Mutations in a minibinder against an Rrf2 family regulator

The target was an Rrf2 family transcriptional regulator from Ignavibacteria, possibly a single domain of the protein.

Target sequence: MFRVLRMRRNSFISREQDYALRMTAFLAGLPKGEFISVPKLAEKLFISQKFASRIIHKLKKTNITDSIQGKYGGVFLKADPKKLSMYDVLNTIGFKVKFNDCLKENFVCELMFGCKFHSFWINEEKLLIDKLKSQKFSDYILQEQNN

Starting minibinder, 77 residues: MTVEEMIAIVREMAEANKGRPNLDPWLFVGDLASQLDPAGRSRLFLAFFKAKHEARRANPGDDDDDDDDDDDDDDDQ

This is the structural model for those sequences.
């Protein structure tokens, strides 16, 4: 049992960003030409319908998803899941990686030690971003269980 | 490791580990899921999402969906 891991909540990405990843992964798993209503999508992913509707609206604005209107309409993935990355979805939902923004304009931000710490954190930010860009939704497809 | 054993692990993570960064579950579970076929991957992720949801509801002091107030209504044409 991992008691020490319950000391506090610490979320690197927002709940909205996490939900956007779930929704995109599920839409990537829909058979070609199929779509799903937003309420049903939310139910399958354990997301509130209000939250799911707002996220779908944002994803539609960046052409990651699209919709079919009407009473029996729904949403589907417009982007190619082999090219669509975790970064693309997170960025659409306002993801910003800032381990530090130390340097305003003064070069004295950090004497010689500050330069080394700044370089370390810049490199770690780049590694994370590069990893997120390398993660394609074709590898994260969520499929409905066959019972 | 079987998918059932992995599911048990991620359920324990969800119960004990609400404070971990959200991104870690995607990448961590993704590493486990790489050993599974697509159906097994889906079972693992969905089991984790469900366990996380249930753990949140079991601790009502956490505000589980209040983060959705970002006022995107004005952008709806």
């Amino acid at each position: 049992m991992f008691r020490v891991l319950r000391m506090r909540r610490n979320s690197f990405i927002s709940r909205e960003q996490d939900y956007a990843l779930r929704m995109t992964a599920f839409l990537a798993g829909l058979p070609k030409g199929e779509f799903i209503s937003v309420p049903k999508l939310a139910e399958k992913l354990f997301i509130s319908q209000k939250f799911a509707s707002r996220i779908i609206h944002k994803l539609k604005k960046t052409n990651i998803t699209d919709s079919i209107q009407g009473k029996y309409g729904g949403v589907f993935l417009k982007a190619d899941p082999k090219k669509l990355s975790m970064y693309d979805v997170l960025n659409t939902i306002g993801f910003k990686v800032k381990f530090n923004d130390c340097l305003k304009e003064n070069f004295v931000c950090e004497l010689m030690f500050g330069c080394k710490f700044h370089s370390f954190w810049i490199n770690e930010e780049k590694l994370l971003i590069d990893k997120l860009k390398s993660q394609k939704f074709s590898d994260y497809i969520l499929q409905e269980q066959n019972n | 490791m079987t998918v059932e054993e992995m599911i048990a692990i991620v359920r324990e993570m969800a119960e004990a580990n609400k404070g971990r960064p959200n991104l870690d579950p995607w990448l961590f579970v993704g590493d486990l899921a790489s050993q599974l076929d697509p159906a097994g991957r889906s079972r693992l992720f969905l089991a984790f999402f469900k366990a996380k949801h249930e753990a949140r509801r079991a601790n009502p002091g956490d505000d589980d969906d209040d983060d959705d107030d970002d006022d995107d209504d004005d952008d709806d044409q």

The site on the target combined hydrophobic residues, including Ile13, Phe46, Met86, Leu132, Tyr140 and Leu142, with the charged Arg15, Asp18 and Arg22. The binder met it with helices 2 and 3 and an acidic tail. Every structure and effect reported here was computed rather than measured. Each variant was made from, and compared with, the best design so far, called the incumbent.

1. Taken together, Arg43Asn, Phe49Glu and Asp68Trp appeared to strongly disfavor predicted binding. In the starting binder, Phe49 lay against target Arg22, Asp68 rested on target Phe51, and Arg43 grazed target Gln145. The variant could not be placed reliably, so its new contacts were unknown. Trading an interface ring for a carboxylate may have cost packing, but the mutations could not be separated.

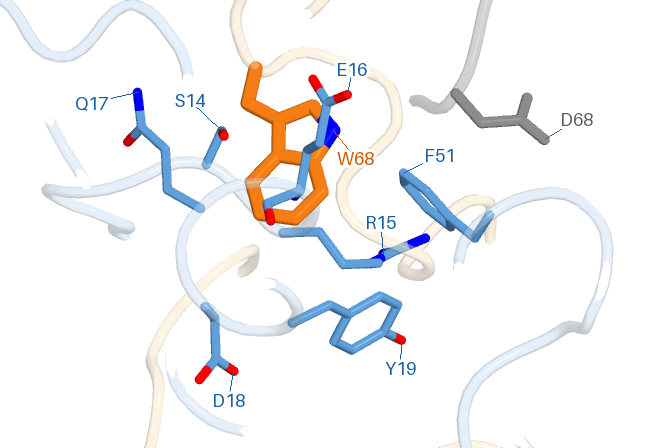
Binder Asp68Trp is laid onto the earlier pose near target Arg15, Glu16 and Phe51, with the old side chain gray, the new one orange and target residues blue. Dashes in these pictures mark polar contacts in a single prediction; a bond that most other predictions lack is treated as absent in the text.

2. The prediction for Lys50Arg with Arg56Gln listed their effect on binding as very unfavorable. On binder helix 3, Lys50 had packed against target Phe46, and Arg56 against target Arg15 despite their shared positive charge. Glutamine might have been expected to ease that repulsion, but no dependable pose emerged, and the old contacts did not explain the loss.

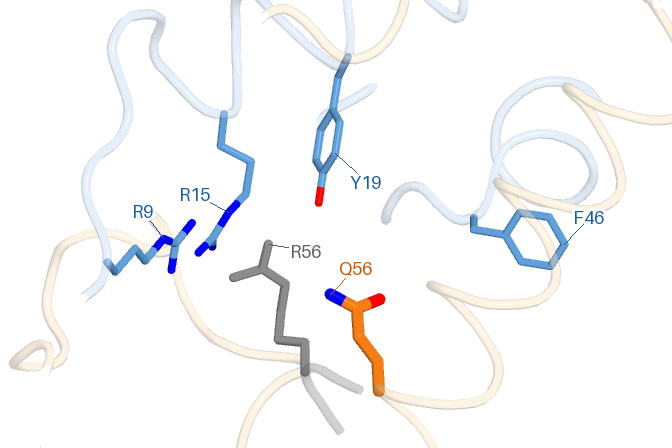
Binder Arg56Gln is overlaid on the earlier pose with target Arg9, Arg15, Tyr19 and Phe46.

3. The Gly19Asp, Ser42Trp and Arg56Glu changes seemed to hurt modelled binding badly. Binder Gly19 had no lasting target contact, Arg56 adjoined target Arg15, and Ser42 touched target Leu142 while hydrogen bonding to the backbone of target Gln143. The variant's placement was uncertain. Tryptophan may have been too bulky so near the target backbone, and any attraction between binder Glu56 and target Arg15 did not rescue the combination.

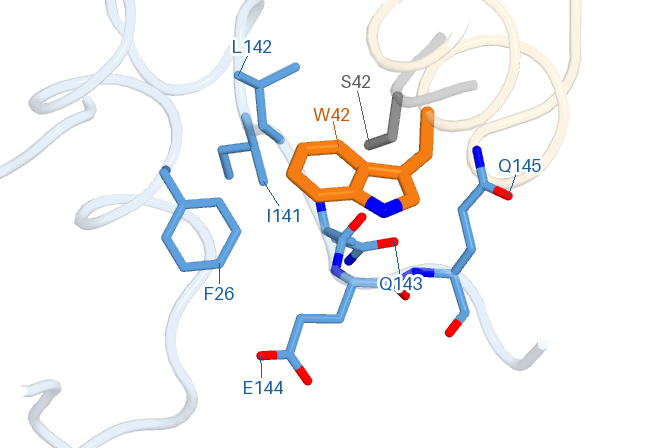
Binder Ser42Trp is overlaid on the earlier pose beside target Ile141, Leu142 and Gln143.

4. As a pair, Asn17Asp and Leu23Ile appeared to strongly favor predicted binding, and this variant became the incumbent. On binder helix 2, Ile23 kept the leucine's contacts with target Ile13 and Leu132, added target Ser11 and Leu128, and formed a backbone-to-backbone hydrogen bond with that serine. On helix 1, Asp17 reached target Phe12, whereas the asparagine had no steady partner. The pose shifted: binder Arg20 also met target Phe12, binder Pro21 made a main-chain hydrogen bond with target Ile13, and binder Leu27 met target Met86. A closer fit along the target's N-terminal loop plausibly helped, though neither mutation was tested alone.

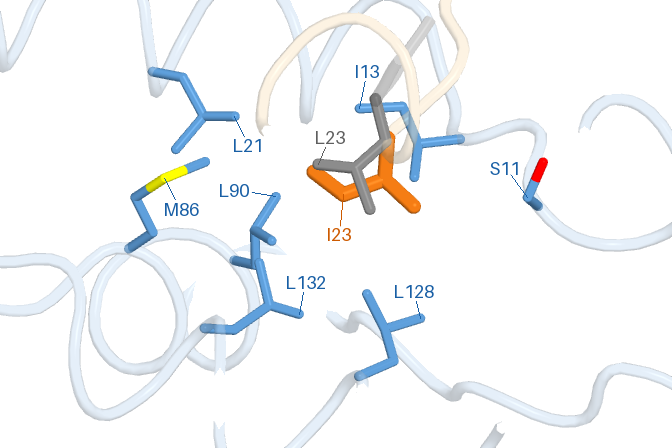
Binder Leu23Ile is shown among target Ser11, Ile13, Leu128 and Leu132.

5. For Phe49Ile with Asp74Leu, the computed effect on binding was very unfavorable. Binder Phe49 had spanned target Arg22, Leu45 and Phe46, and isoleucine no longer reached the arginine. The binder moved, bringing its Phe45 onto target Arg22 but pulling its Arg20 and Pro21 off target Phe12 and Ile13. Tail position 74 had no steady contact in either form, so the missing ring was the likelier cause.

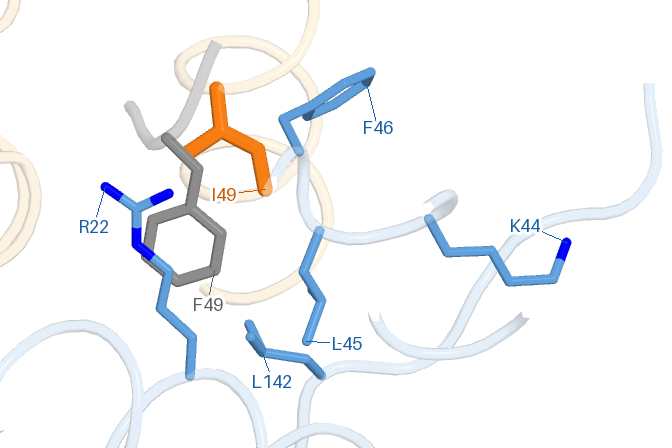
Binder Phe49Ile is shown with target Arg22, Leu45 and Phe46.

6. The Lys50Glu and Lys52Gln changes seemed to hurt predicted binding. Binder Glu50 still lay against target Phe46. Binder Gln52, however, exchanged the lysine's salt bridge to target Asp18 for a hydrogen bond to target Arg22, and helix 2 lost some hydrophobic packing. The salt bridge may have been worth more than relief from the nearby arginine's charge, although the reversal at position 50 could also have mattered.

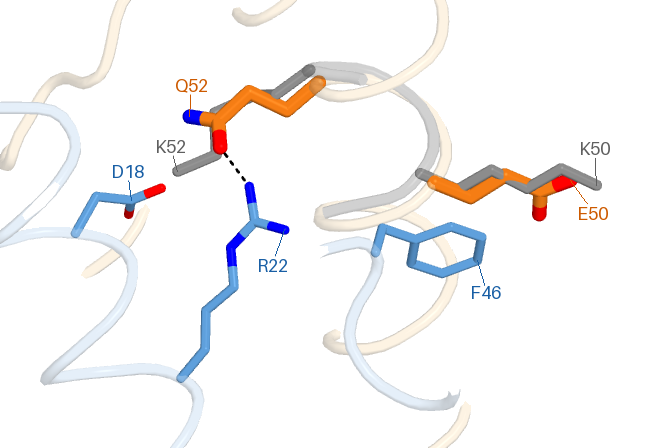
Binder Lys52Gln and Lys50Glu are shown with target Asp18, Arg22 and Phe46.

7. In combination, Phe49Val and Arg56Glu appeared to sharply disfavor modelled binding. The incumbent's Phe49 covered target Arg22, Leu45 and Phe46, and its Arg56 leaned on target Arg15. No trustworthy arrangement was found for the variant. Valine was probably too short to replace the ring, though the glutamate had also been present in variant 3 and could have shared the blame.

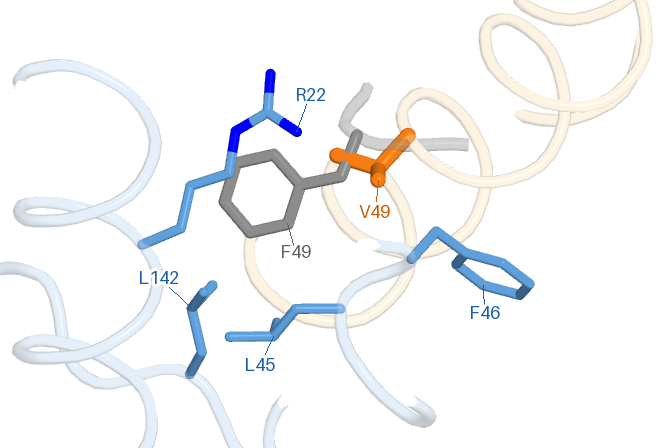
Binder Phe49Val is shown with target Arg22, Leu45, Phe46 and Leu142.

8. The predicted effect of Asp68Gln with Gln77Lys on binding was essentially null, and the incumbent stayed. In the binder's tail, Asp68 had only brushed target Phe51 and Arg54, as Gln77 had target His57 and Lys61. Neither replacement held a contact, suggesting that these glancing encounters contributed little.

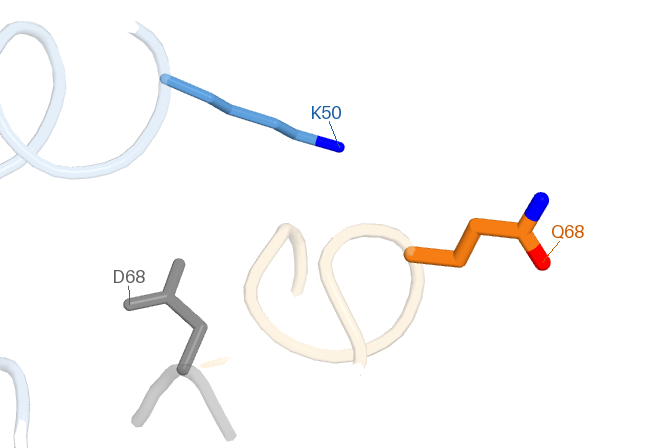
Binder Asp68Gln is shown near target Lys50, with the old binder laid onto the new pose.

9. The Asp31Ile, Phe45Asp and Lys50Glu changes seemed to hurt computed binding severely. Binder Asp31 had formed a salt bridge with target Lys131, Phe45 had sat against target Tyr140 and Leu142, and Lys50 against target Phe46. The variant had no reliable pose. Removing an ion pair and putting a carboxylate against a hydrophobic patch were both plausible costs.

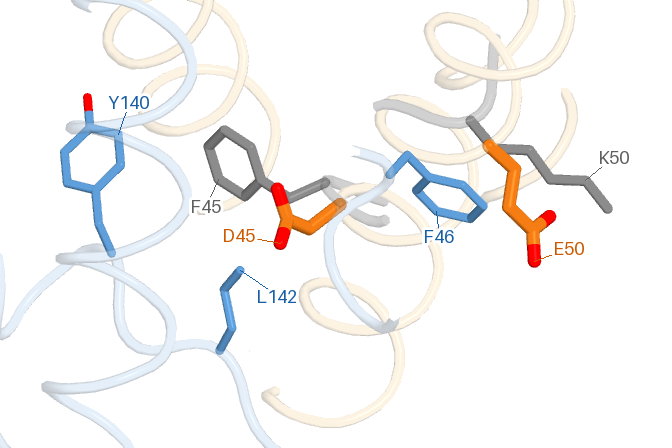
Binder Phe45Asp and Lys50Glu are overlaid on the earlier pose with target Phe46, Tyr140 and Leu142.

10. Taken as a set, Asp24Leu, Asp68Thr and Asp76Ala appeared to favor predicted binding, and all were carried forward. On binder helix 2, Asp24 had skimmed target Met7, Ser11 and Leu128, whereas leucine settled against Ser11. Tail residues Thr68 and Ala76 made no persistent contact. A nonpolar side chain at position 24 may have been easier to shield from water, but the binder's reduced negative charge offered another explanation.

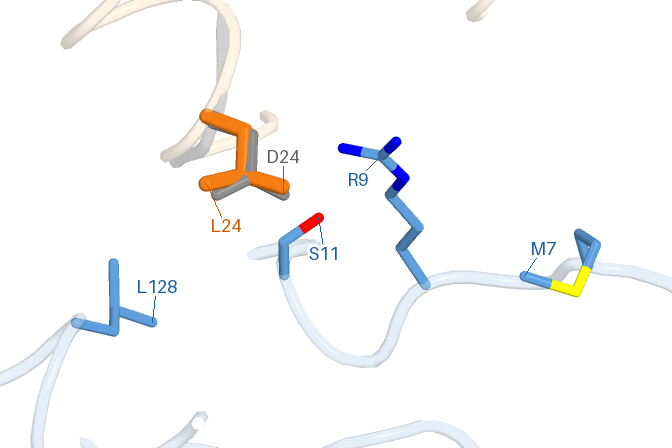
Binder Asp24Leu is shown with target Met7, Arg9, Ser11 and Leu128.

11. The prediction for Phe45Met with Leu46Ile gave their effect on binding as unfavorable. Binder Met45 retained target Tyr140 and Leu142 as partners, and binder position 46 stayed at the fringe of the interface. Elsewhere, binder Arg41 gained target Tyr140 while binder Leu27 lost target Met86. These contacts did not clearly explain the decline, though flexible methionine may have packed less well than a flat ring.

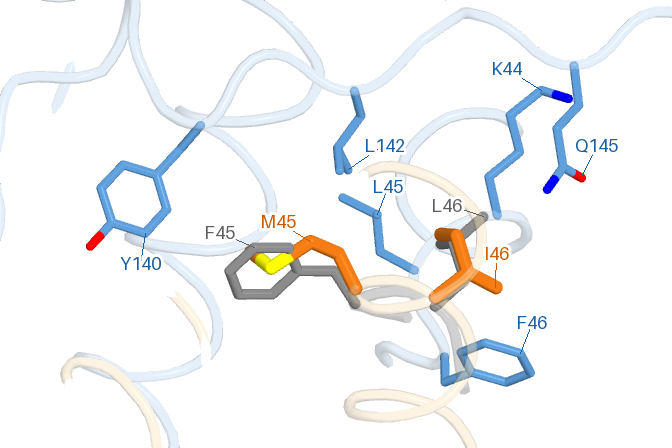
Binder Phe45Met and Leu46Ile are shown with target Leu45, Phe46, Tyr140 and Leu142.

12. The Pro25Leu and Ser42Thr changes seemed to help modelled binding, giving a new incumbent. Binder Thr42 kept the serine's hydrogen bond to the backbone of target Gln143 and, with an extra methyl group, packed against target Leu142 and Gln143. As the pose shifted, binder Arg41 met target Tyr140 and hydrogen bonded to the backbone of target Ile141. Binder Asp17 and Arg20 left target Phe12, and binder Pro21 lost its hydrogen bond to target Ile13. Position 25 had no steady contact either way, but removing a proline could have altered helix 2, so the credit remained with the pair.

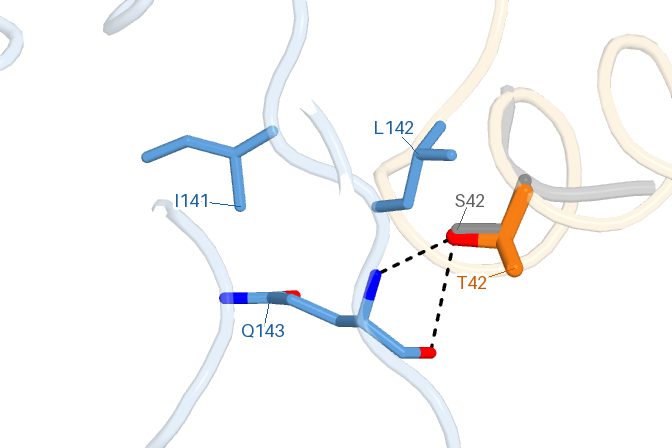
Binder Ser42Thr is shown beside target Ile141, Leu142 and Gln143.

13. Together, Phe45Asn and Phe49Met appeared to strongly disfavor predicted binding. Binder Asn45 kept target Leu142 but lost Tyr140. Binder Met49 touched target Arg22 and Leu142 but gave up Leu45 and Phe46 on the target. Binder Arg41 also lost its recently gained contacts. A salt bridge gained between binder Asp31 and target Lys131 apparently could not make up for the lost aromatic packing.

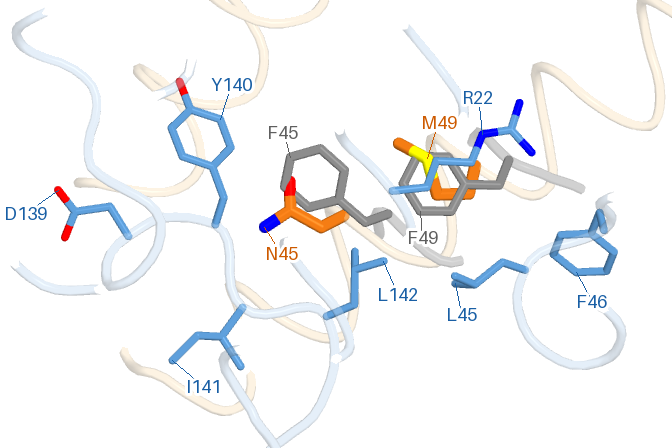
Binder Phe49Met and Phe45Asn are shown with target Arg22, Leu45, Phe46, Tyr140 and Leu142.

14. For Arg56Ala with Asp74Glu, the computed effect on binding was roughly null, and neither was kept. Binder Ala56 only grazed target Arg15, tail position 74 still had no stable partner, and binder Asn22 lost its hold on target Ser11. Shortening the arginine removed both packing and like-charge repulsion, which may have offset each other.

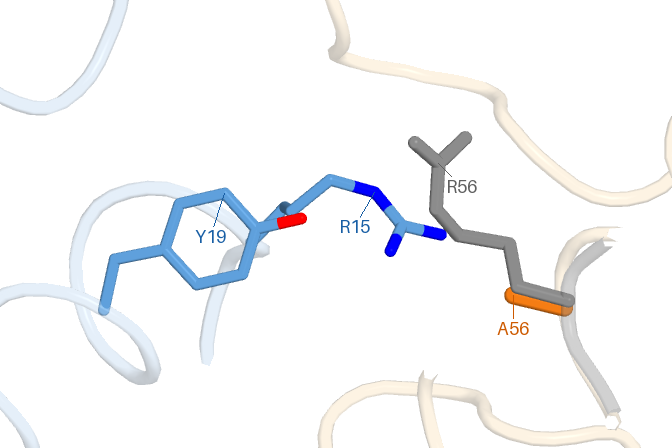
Binder Arg56Ala is shown with target Arg15 and Tyr19.

15. The Arg56Ala change, now paired with Asp66His, seemed to do almost nothing to predicted binding, and the incumbent stood. Binder Ala56 had no lasting contact with target Arg15, and tail position 66 was unengaged before and after. The arginine thus looked dispensable in this background, so its removal alone was a doubtful explanation for variants 2, 3 and 7.

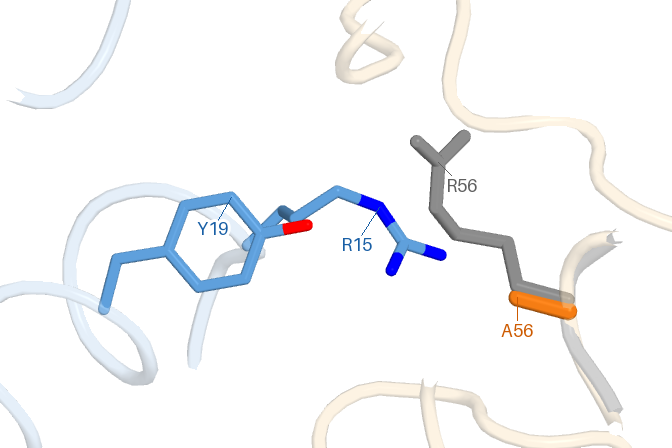
Target Arg15 and Tyr19 are drawn beside binder Arg56Ala.

16. Taken together, Arg20Val and Asp65Met appeared to be about binding-neutral in the prediction and were not retained. In the loop before binder helix 2, Val20 packed against target Phe12, where the arginine had merely brushed target Arg9. Tail Met65 lacked the aspartate's faint contact with target Arg15. The pose shifted, and binder Pro21 regained its backbone hydrogen bond to target Ile13 while leaving target Ser14. New contacts along this target loop evidently did not guarantee a gain.

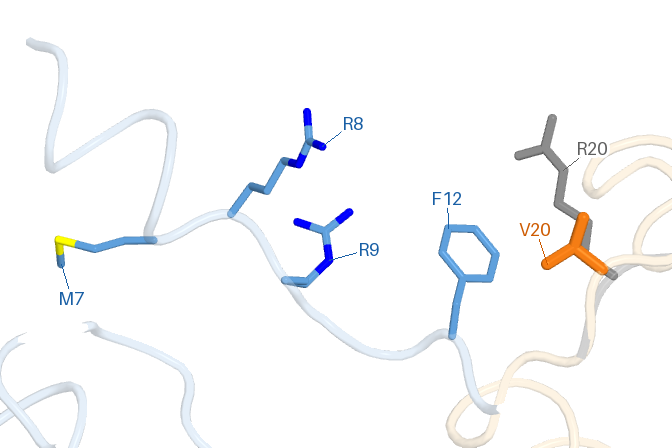
Binder Arg20Val is shown with target Met7, Arg8, Arg9 and Phe12.

17. The prediction for Ile23Thr, Thr42Asp and Phe49Tyr listed their effect on binding as very unfavorable. Binder Thr23 kept target Phe12 and Leu132 but lost Ile13. Binder Asp42 retained the hydrogen bond to target Gln143 but stopped packing against it, and binder Tyr49 traded target Phe46 for Leu142. The pose moved, separating binder Asn22 from target Ser11 and binder Arg41 from target Tyr140. Each mutation added polarity at a packing position, a plausible cost that could not be divided among them.

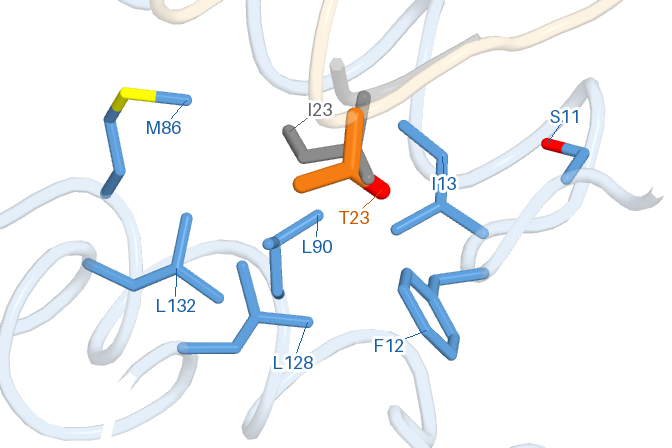
Binder Ile23Thr is shown among target Phe12, Ile13, Leu128 and Leu132.

The best design overall was variant 12, which carried Asn17Asp, Leu23Ile, Asp24Leu, Pro25Leu, Ser42Thr, Asp68Thr and Asp76Ala. Its interface was modelled with confidence, and its predicted binding was far better than that of the start.

Final sequence: MTVEEMIAIVREMAEADKGRPNILLWLFVGDLASQLDPAGRTRLFLAFFKAKHEARRANPGDDDDDDTDDDDDDDAQ

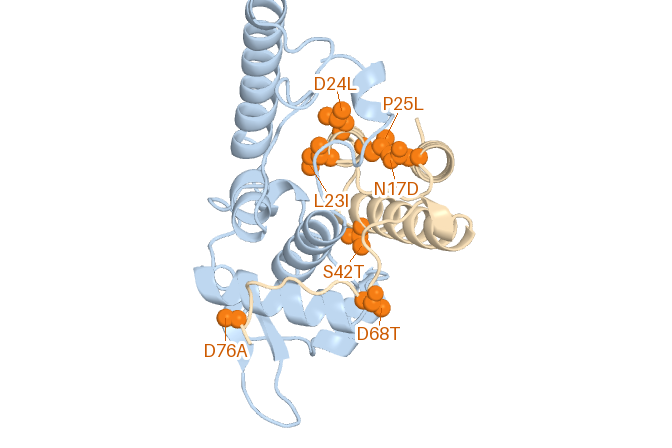
The whole final complex is shown with the target pale blue, the binder pale orange and side chains that differ from the start as orange spheres.

On binder helix 2, the predictions favored hydrophobic side chains: Ile23 against target Phe12, Ile13 and Leu132, with leucines at positions 24 and 25, although each arrived alongside other mutations. Binder Trp26 hydrogen bonded to target Asp18 and lay among target Leu21, Arg22, Met86 and Tyr140, while binder Leu27 covered target Met86, Lys131, Leu132 and Gln135. Neither was mutated, so their importance was inferred from contacts alone.

On helix 3, the predictions favored phenylalanine at position 45 against target Tyr140 and Leu142, and at position 49 across target Arg22, Leu45 and Phe46. They also favored a small hydroxyl-bearing threonine at 42 beside the backbone of target Gln143, and lysine at 52 paired with target Asp18. Binder Arg41 reached the backbone of target Ile141, and binder Lys50 and His53 both rested on target Phe46.

The changes to avoid, all judged from combined mutations, were replacing either phenylalanine, even conservatively, replacing binder Lys50 or Lys52, making position 23 polar, and putting a bulky or acidic residue at 42. Position 56 tolerated alanine, whereas glutamine and glutamate there appeared only in much poorer variants. The acidic tail seemed to matter less to predicted binding than the packing of helices 2 and 3.